Biochemist: Which surface of the target does this 77-residue minibinder cover? The target is a DNA-binding MarR family transcriptional regulator from Actinomycetes.

Target: MISFGPELVGRTEKTLGALLHRNLVDTGLDEREYVTLRVASTLTSTEDLSDAVFARAHFTEAAELVATLTERGLLSHGRLSPTGSALLDRILSRAAGQSAAIWSGLPDADVATTTRVLNTVLARADAVLSE

Starting binder: SWLFGDDITEEQAKQRFALYEAALDEAERTGTSISADDLEGMLAAYKYFMKKEVPPELARKLERFARAAEREARRQQ

Co-folded model of the target and the binder:
Amino acid sequence: MISFGPELVGRTEKTLGALLHRNLVDTGLDEREYVTLRVASTLTSTEDLSDAVFARAHFTEAAELVATLTERGLLSHGRLSPTGSALLDRILSRAAGQSAAIWSGLPDADVATTTRVLNTVLARADAVLSE
Amino acid sequence: SWLFGDDITEEQAKQRFALYEAALDEAERTGTSISADDLEGMLAAYKYFMKKEVPPELARKLERFARAAEREARRQQ
Repeated sequence: MISFGPELVGRTEKTLGALLHRNLVDTGLDEREYVTLRVASTLTSTEDLSDAVFARAHFTEAAELVATLTERGLLSHGRLSPTGSALLDRILSRAAGQSAAIWSGLPDADVATTTRVLNTVLARADAVLSE
Repeated sequence: SWLFGDDITEEQAKQRFALYEAALDEAERTGTSISADDLEGMLAAYKYFMKKEVPPELARKLERFARAAEREARRQQ
């Protein structure tokens, strides 16, 4: 058992990332392109996609990613195109059984505590990055 | 990372369904088809977001396009 701390968080992220990579096989997307489409899917009406990708995912090549995905027809005017949205939904449906196997049945109190703790850590790390 | 589209908000769902509705309306207006891959993704959205009802007009449009795709497949046999 790994104690709560940076190693547990890192191994969890890396393991979930391996599942993501497997789900992207034959989609034509790499991980950074997928994450860019995911940011686009949650973009508010006032947000700029390249800025949001940089802020949320820390990709310094955000503008190049947006341009590439626009050229491929997956983005249009800095937003998801219908084709880009449909590709995301296919990938999410491919992962739906995996998501249920991993995330279902966790006690509500544990989820609430974990949410609070991880958001605290994230906010502190973001503050350090901004110094 | 990718990992967790399970928790789409109501606002995000509305935006995604509106996007699909507009695309289907444009295809009807121009007489163009929707690719099988795109239809699969749109239909997967129903399955993924089924905790809330899909707008009935969108569901009817998807059904019409699915029937059109089936008719086209039969003509190619």

Structural biologist: Two binder helices cover the target helix running from Pro82 to Arg90, while the binder's N-terminal loop reaches a hydrophobic patch around target Leu16, Leu20 and Trp103. All structures and effects on binding here are computed predictions, not measurements.

Biochemist: Would Arg16Lys strengthen the binder's grip?

Structural biologist: No, predicted binding stays roughly where it was. In helix 1, lysine keeps arginine's salt bridge to target Asp89, rests against that residue and adds a hydrogen bond to target Ser85. Either positive side chain seems to serve, and the starting design remains our baseline.

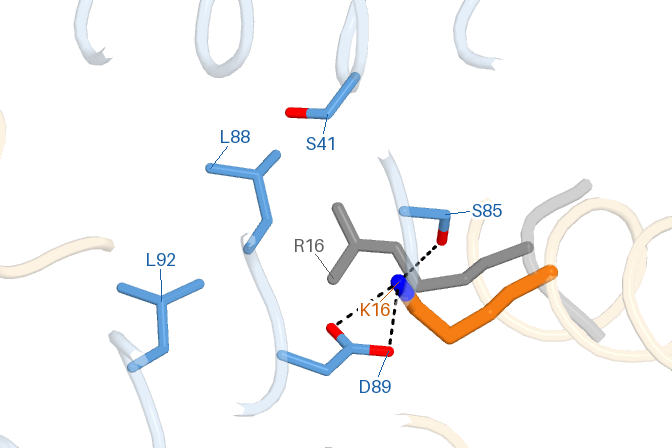
Arg16Lys, with the old side chain in gray, the new one in orange and target residues, including Ser85 and Asp89, in blue. Each close-up shows one of several predicted models, with close polar atoms joined by dashes; the description keeps to bonds found in a majority of the models.

Biochemist: How would you describe the impact of Leu19Gln?

Structural biologist: Negative, the prediction says. This helix 1 position still touches target Pro82, and glutamine adds hydrogen bonds to target Ser85 and the Leu80 backbone. However, binder Tyr20 loses a hydrogen bond to that serine, so the new amide may compete with it.

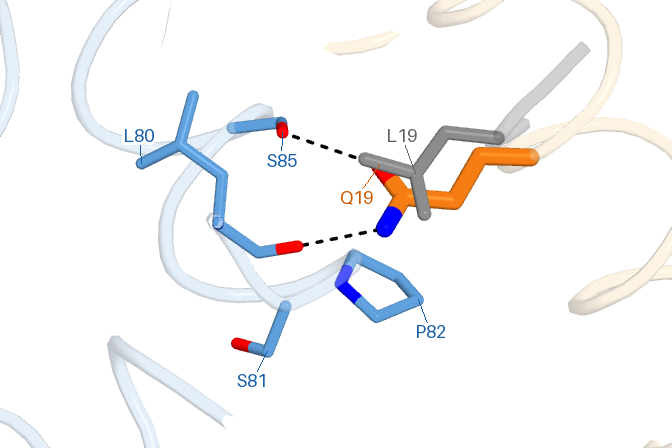
Leu19Gln beside target Leu80, Pro82 and Ser85.

Biochemist: Before I order Gly41Arg, does it hurt binding?

Structural biologist: Yes, predicted binding suffers badly. This helix 2 glycine grazes target Ala86, Asp89 and Arg90, and the variant has no reliable placement. Arginine probably needs more room than is available.

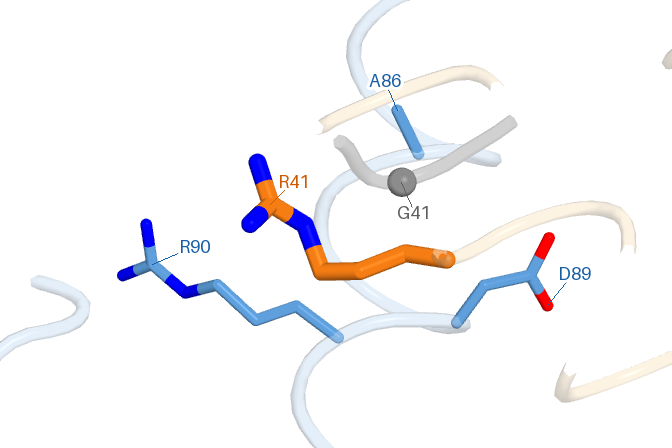
Gly41Arg with target Ala86, Asp89 and Arg90.

Biochemist: Is Val54Ala bad news?

Structural biologist: No, it's good news for predicted binding, and this variant becomes the baseline. Neither side chain at this loop position steadily touches the target, so contacts don't explain the gain.

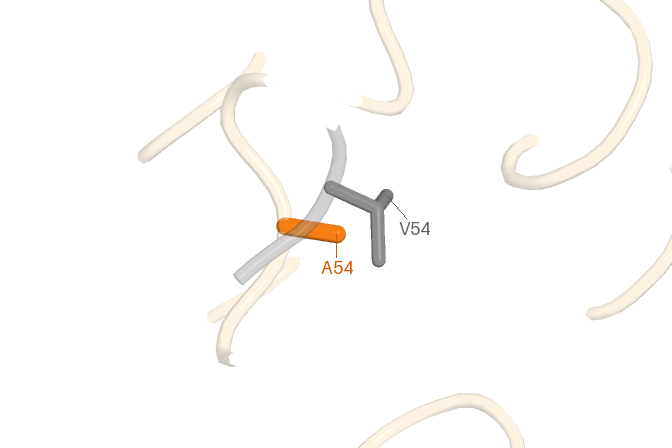
Val54Ala, with no target residue close enough to draw.

Biochemist: Tell me if Trp2Thr with Gln12Pro compromises binding.

Structural biologist: Yes, it's expected to. In the binder's loop, tryptophan lies against target Val35, Val39, Arg56 and Ala57, and its backbone hydrogen-bonds to target Tyr34 and Arg38. Threonine only brushes that tyrosine. Proline loosens the contact with target Thr42 and may distort helix 1, so either substitution could be responsible.

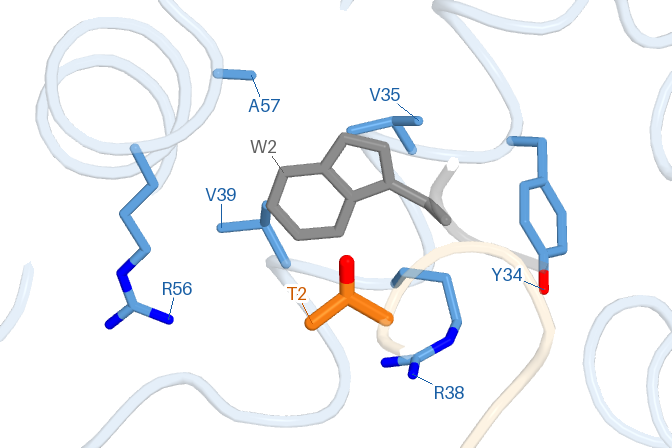
Trp2Thr among target Tyr34, Val35, Val39 and Arg56.

Biochemist: Where does Leu62Ile stand relative to the baseline?

Structural biologist: Far behind in the predictions. The leucine, in helix 3, has no lasting target contact, yet the variant's binding mode is uncertain. Contacts offer no explanation, though isoleucine's branching near the backbone might disturb the fold.

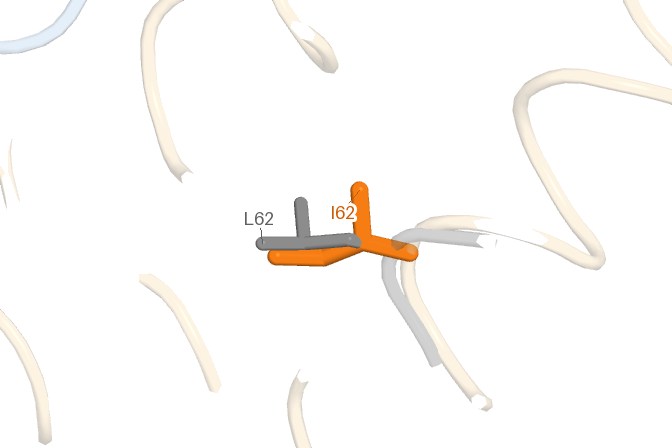
Leu62Ile laid onto the baseline pose, with no target residue nearby.

Biochemist: Would Met42Ala strengthen the grip?

Structural biologist: No, the modelled grip is much weaker, with no dependable pose. This helix 2 methionine only skims target Ala86, so its bulk may matter more for supporting the binder's own helices.

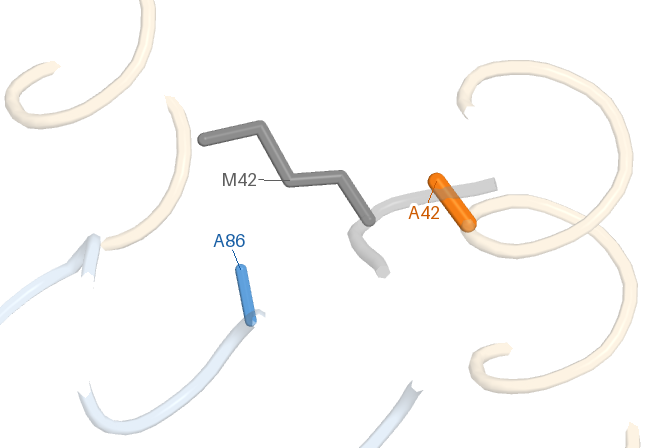
Met42Ala laid onto the baseline pose near target Ala86.

Biochemist: What is the impact of Asp7Arg with Gly41Phe?

Structural biologist: Strongly negative, by prediction, and the complex becomes uncertain. Binder Asp7 is a loop residue without steady target contact, whereas Gly41 sits close against the target helix. Crowding would fit the Gly41Arg result, but this pair doesn't isolate it.

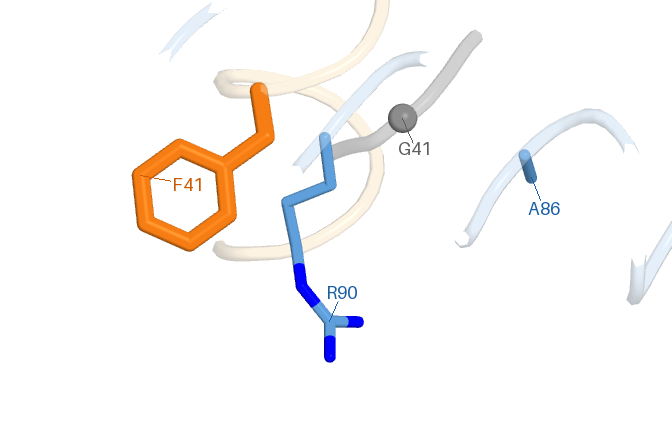
Gly41Phe laid onto the baseline pose beside target Ala86 and Arg90.

Biochemist: Before Glu40Tyr goes on the order sheet, does it hurt?

Structural biologist: Yes, computed binding falls sharply. The helix 2 glutamate rests against target Arg90, while the tyrosine variant can't be placed reliably. Losing a negative charge beside that arginine, or adding a bulky ring, may be the cost.

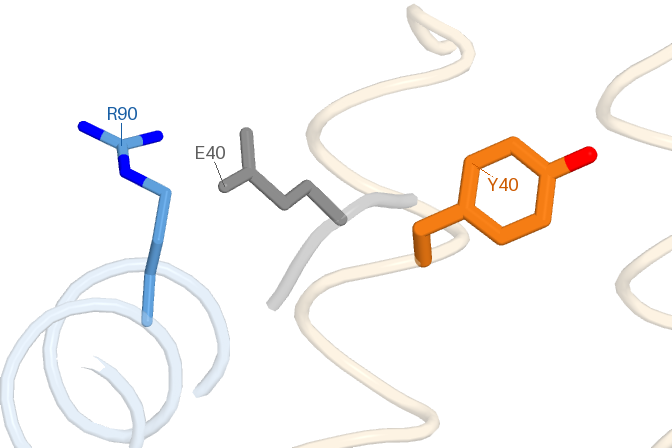
Glu40Tyr laid onto the baseline pose beside target Arg90.

Biochemist: Is Glu40Leu with Ala45Ser bad news?

Structural biologist: Yes, predicted binding weakens. Leucine loses the contact with target Arg90, while serine, also in helix 2, meets target Asp89 as alanine does. That fits a preference for glutamate at position 40, although serine may contribute.

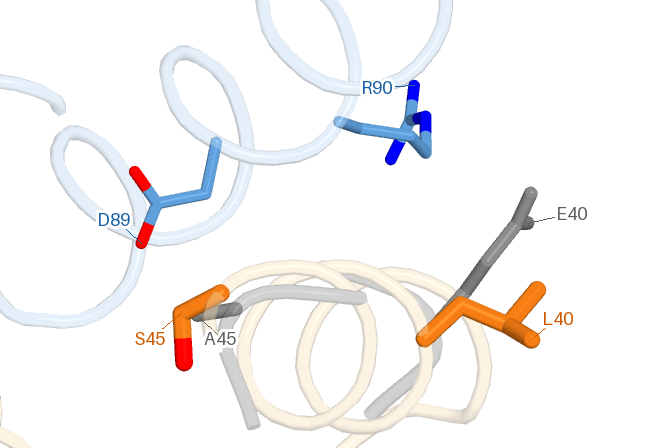
Glu40Leu and Ala45Ser with target Asp89 and Arg90.

Biochemist: Do Phe4Leu, Tyr20Arg and Glu40Met together compromise binding?

Structural biologist: Yes, severely in the prediction, leaving no trustworthy pose. In the baseline, loop residue Phe4 touches target Ala95 and Ser99. Binder Tyr20, in helix 1, lies against target Ser85 and Ala86, hydrogen-bonding to their backbones and to the Ser85 and Asp89 side chains. With the contact to target Arg90 also at stake, no single substitution can be blamed.

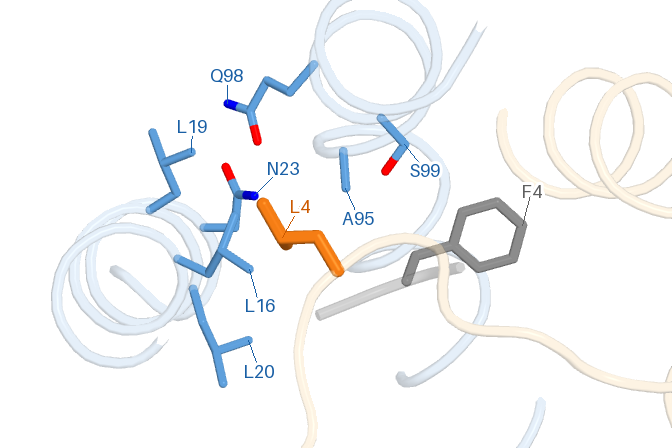
Phe4Leu among target Leu19, Ala95 and Ser99.

Biochemist: Where does Lys14Ile with Arg16Lys stand?

Structural biologist: Ahead in predicted binding, so both join Val54Ala in the baseline. Binder Lys16 keeps the salt bridge to target Asp89 and adds packing there, while position 14 in helix 1 has no steady target contact before or after. Arg16Lys alone is about neutral in the starting design, which suggests an indirect effect of isoleucine or of the combination.

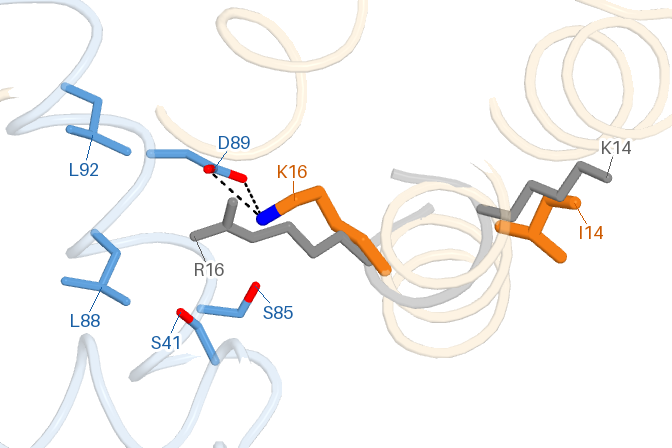
Lys14Ile and Arg16Lys, with target Ser85, Asp89 and Leu92.

Biochemist: Would Phe4Ile, Lys16Tyr and Tyr20Lys strengthen the grip?

Structural biologist: No, the predicted grip weakens greatly, and the placement is unclear. In this baseline, binder Phe4 nestles among target Leu19, Ala95, Gln98, Ser99, Ile102 and Trp103. The variant removes that ring, the charge at position 16 and Tyr20's hydroxyl, any of which could matter.

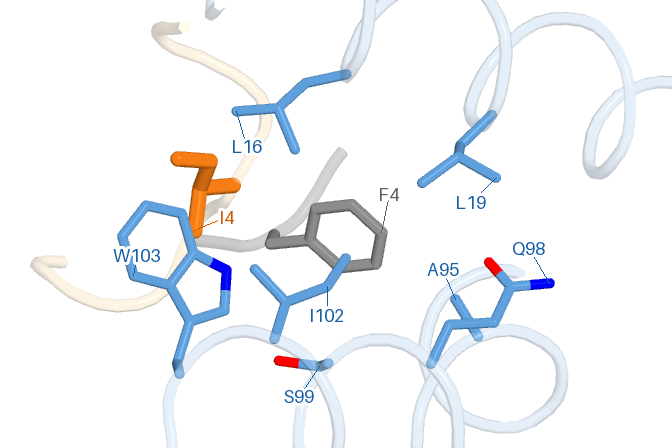
Phe4Ile laid onto the baseline pose near target Leu19, Ile102 and Trp103.

Biochemist: How would you describe the impact of Phe4His, Tyr20Arg and Ala23Lys?

Structural biologist: Very negative, as modelled, with no convincing pose. Binder Phe4 and Tyr20 are again replaced, and a long, charged lysine takes over from the helix 1 alanine against target Pro82. All three make the interface more polar, but their effects can't be separated.

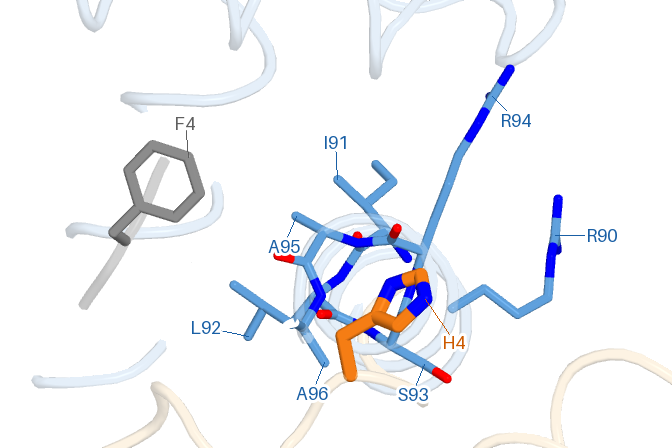
Phe4His laid onto the baseline pose, with target Arg90 through Ala96.

Biochemist: Before I order Gly5Phe, does it hurt binding?

Structural biologist: No, it's predicted to be essentially neutral, and the baseline stays. The loop glycine grazes target Arg38, whereas phenylalanine reaches target Ser99. Binder Phe4 meanwhile loses target Ala95, so gain and loss may cancel.

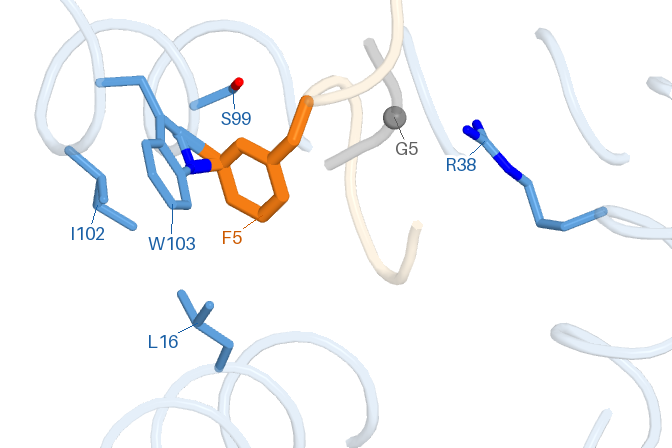
Gly5Phe with target Arg38, Ser99 and Trp103.

Biochemist: Is Phe4Tyr with Gln12Asn bad news?

Structural biologist: Yes, very bad for computed binding, and the pose is unreliable. Tyrosine adds a hydroxyl to a ring in largely hydrophobic surroundings, which may be costly. Binder Gln12 only skims target Ser41 and Thr42, but its replacement can't be cleared of blame.

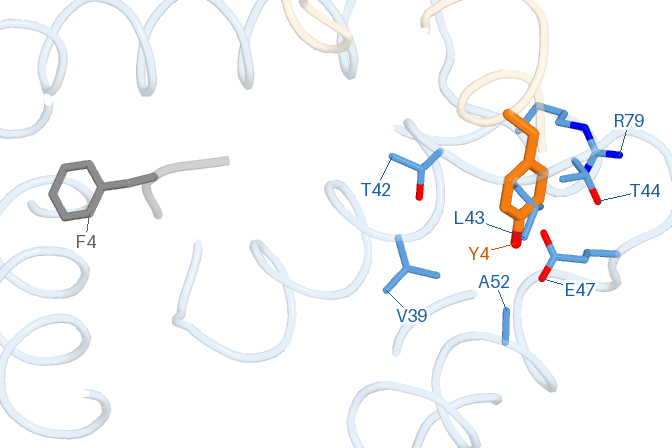
Phe4Tyr laid onto the baseline pose, with target Val39, Thr42 and Leu43.

Biochemist: Tell me if Leu3Phe, Asp25Glu and Asp37Glu compromise binding.

Structural biologist: They don't; they're predicted to strengthen it, and all three are kept. In the loop, Leu3 touches target Leu19, Leu20, Asn23 and Ala95, with a backbone hydrogen bond to target Tyr34. Phenylalanine instead settles on target Leu16, Leu19 and Leu20, a plausible home for an aromatic ring. Binder position 37 in helix 2 still meets target Arg90, and position 25 in helix 1 still lacks steady contact. The credit belongs to the set.

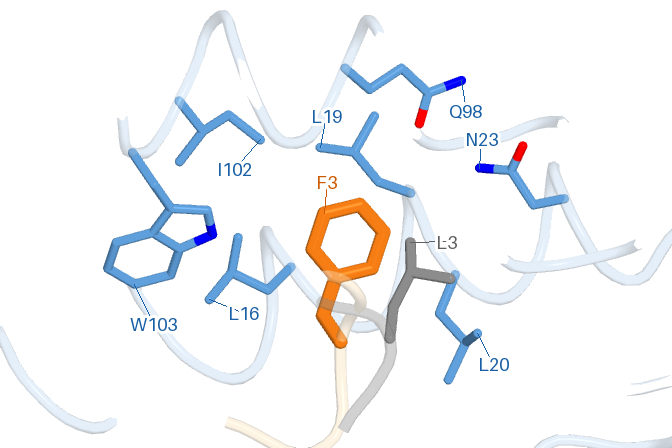
Leu3Phe beside target Leu16, Leu19 and Leu20.

Biochemist: Which design is best overall?

Structural biologist: The one carrying Leu3Phe, Lys14Ile, Arg16Lys, Asp25Glu, Asp37Glu and Val54Ala. Its predicted binding is far better than the starting design's, and its interface is modelled with confidence.

Final binder: SWFFGDDITEEQAIQKFALYEAALEEAERTGTSISAEDLEGMLAAYKYFMKKEAPPELARKLERFARAAEREARRQQ

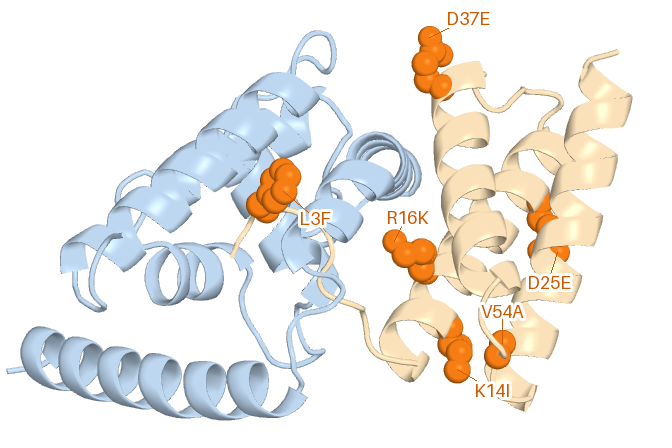
The final complex, with the target pale blue, the binder pale orange and side chains that differ from the start as orange spheres.

Biochemist: So what does this target want from a binder?

Structural biologist: The predictions favor an aromatic loop, with binder Trp2 against target Val35 and Val39, and Phe3 and Phe4 on the target's leucine patch. They also favor a positive residue at binder position 16 for target Asp89, and acidic residues at 37 and 40 beside target Arg90. The best design keeps binder Tyr20's hydrogen-bond network, Asp38 bonded to target Thr83, and nonpolar Leu19 and Ala23 against target Pro82. Several of these preferences rest on contacts or grouped substitutions alone.

The predictions argue against bulk at binder position 41, glutamine at 19 and combinations that replace Trp2, Phe4 or Tyr20. They also favor leaving binder Met42 and Leu62 in place, even though these make little or no contact with the target.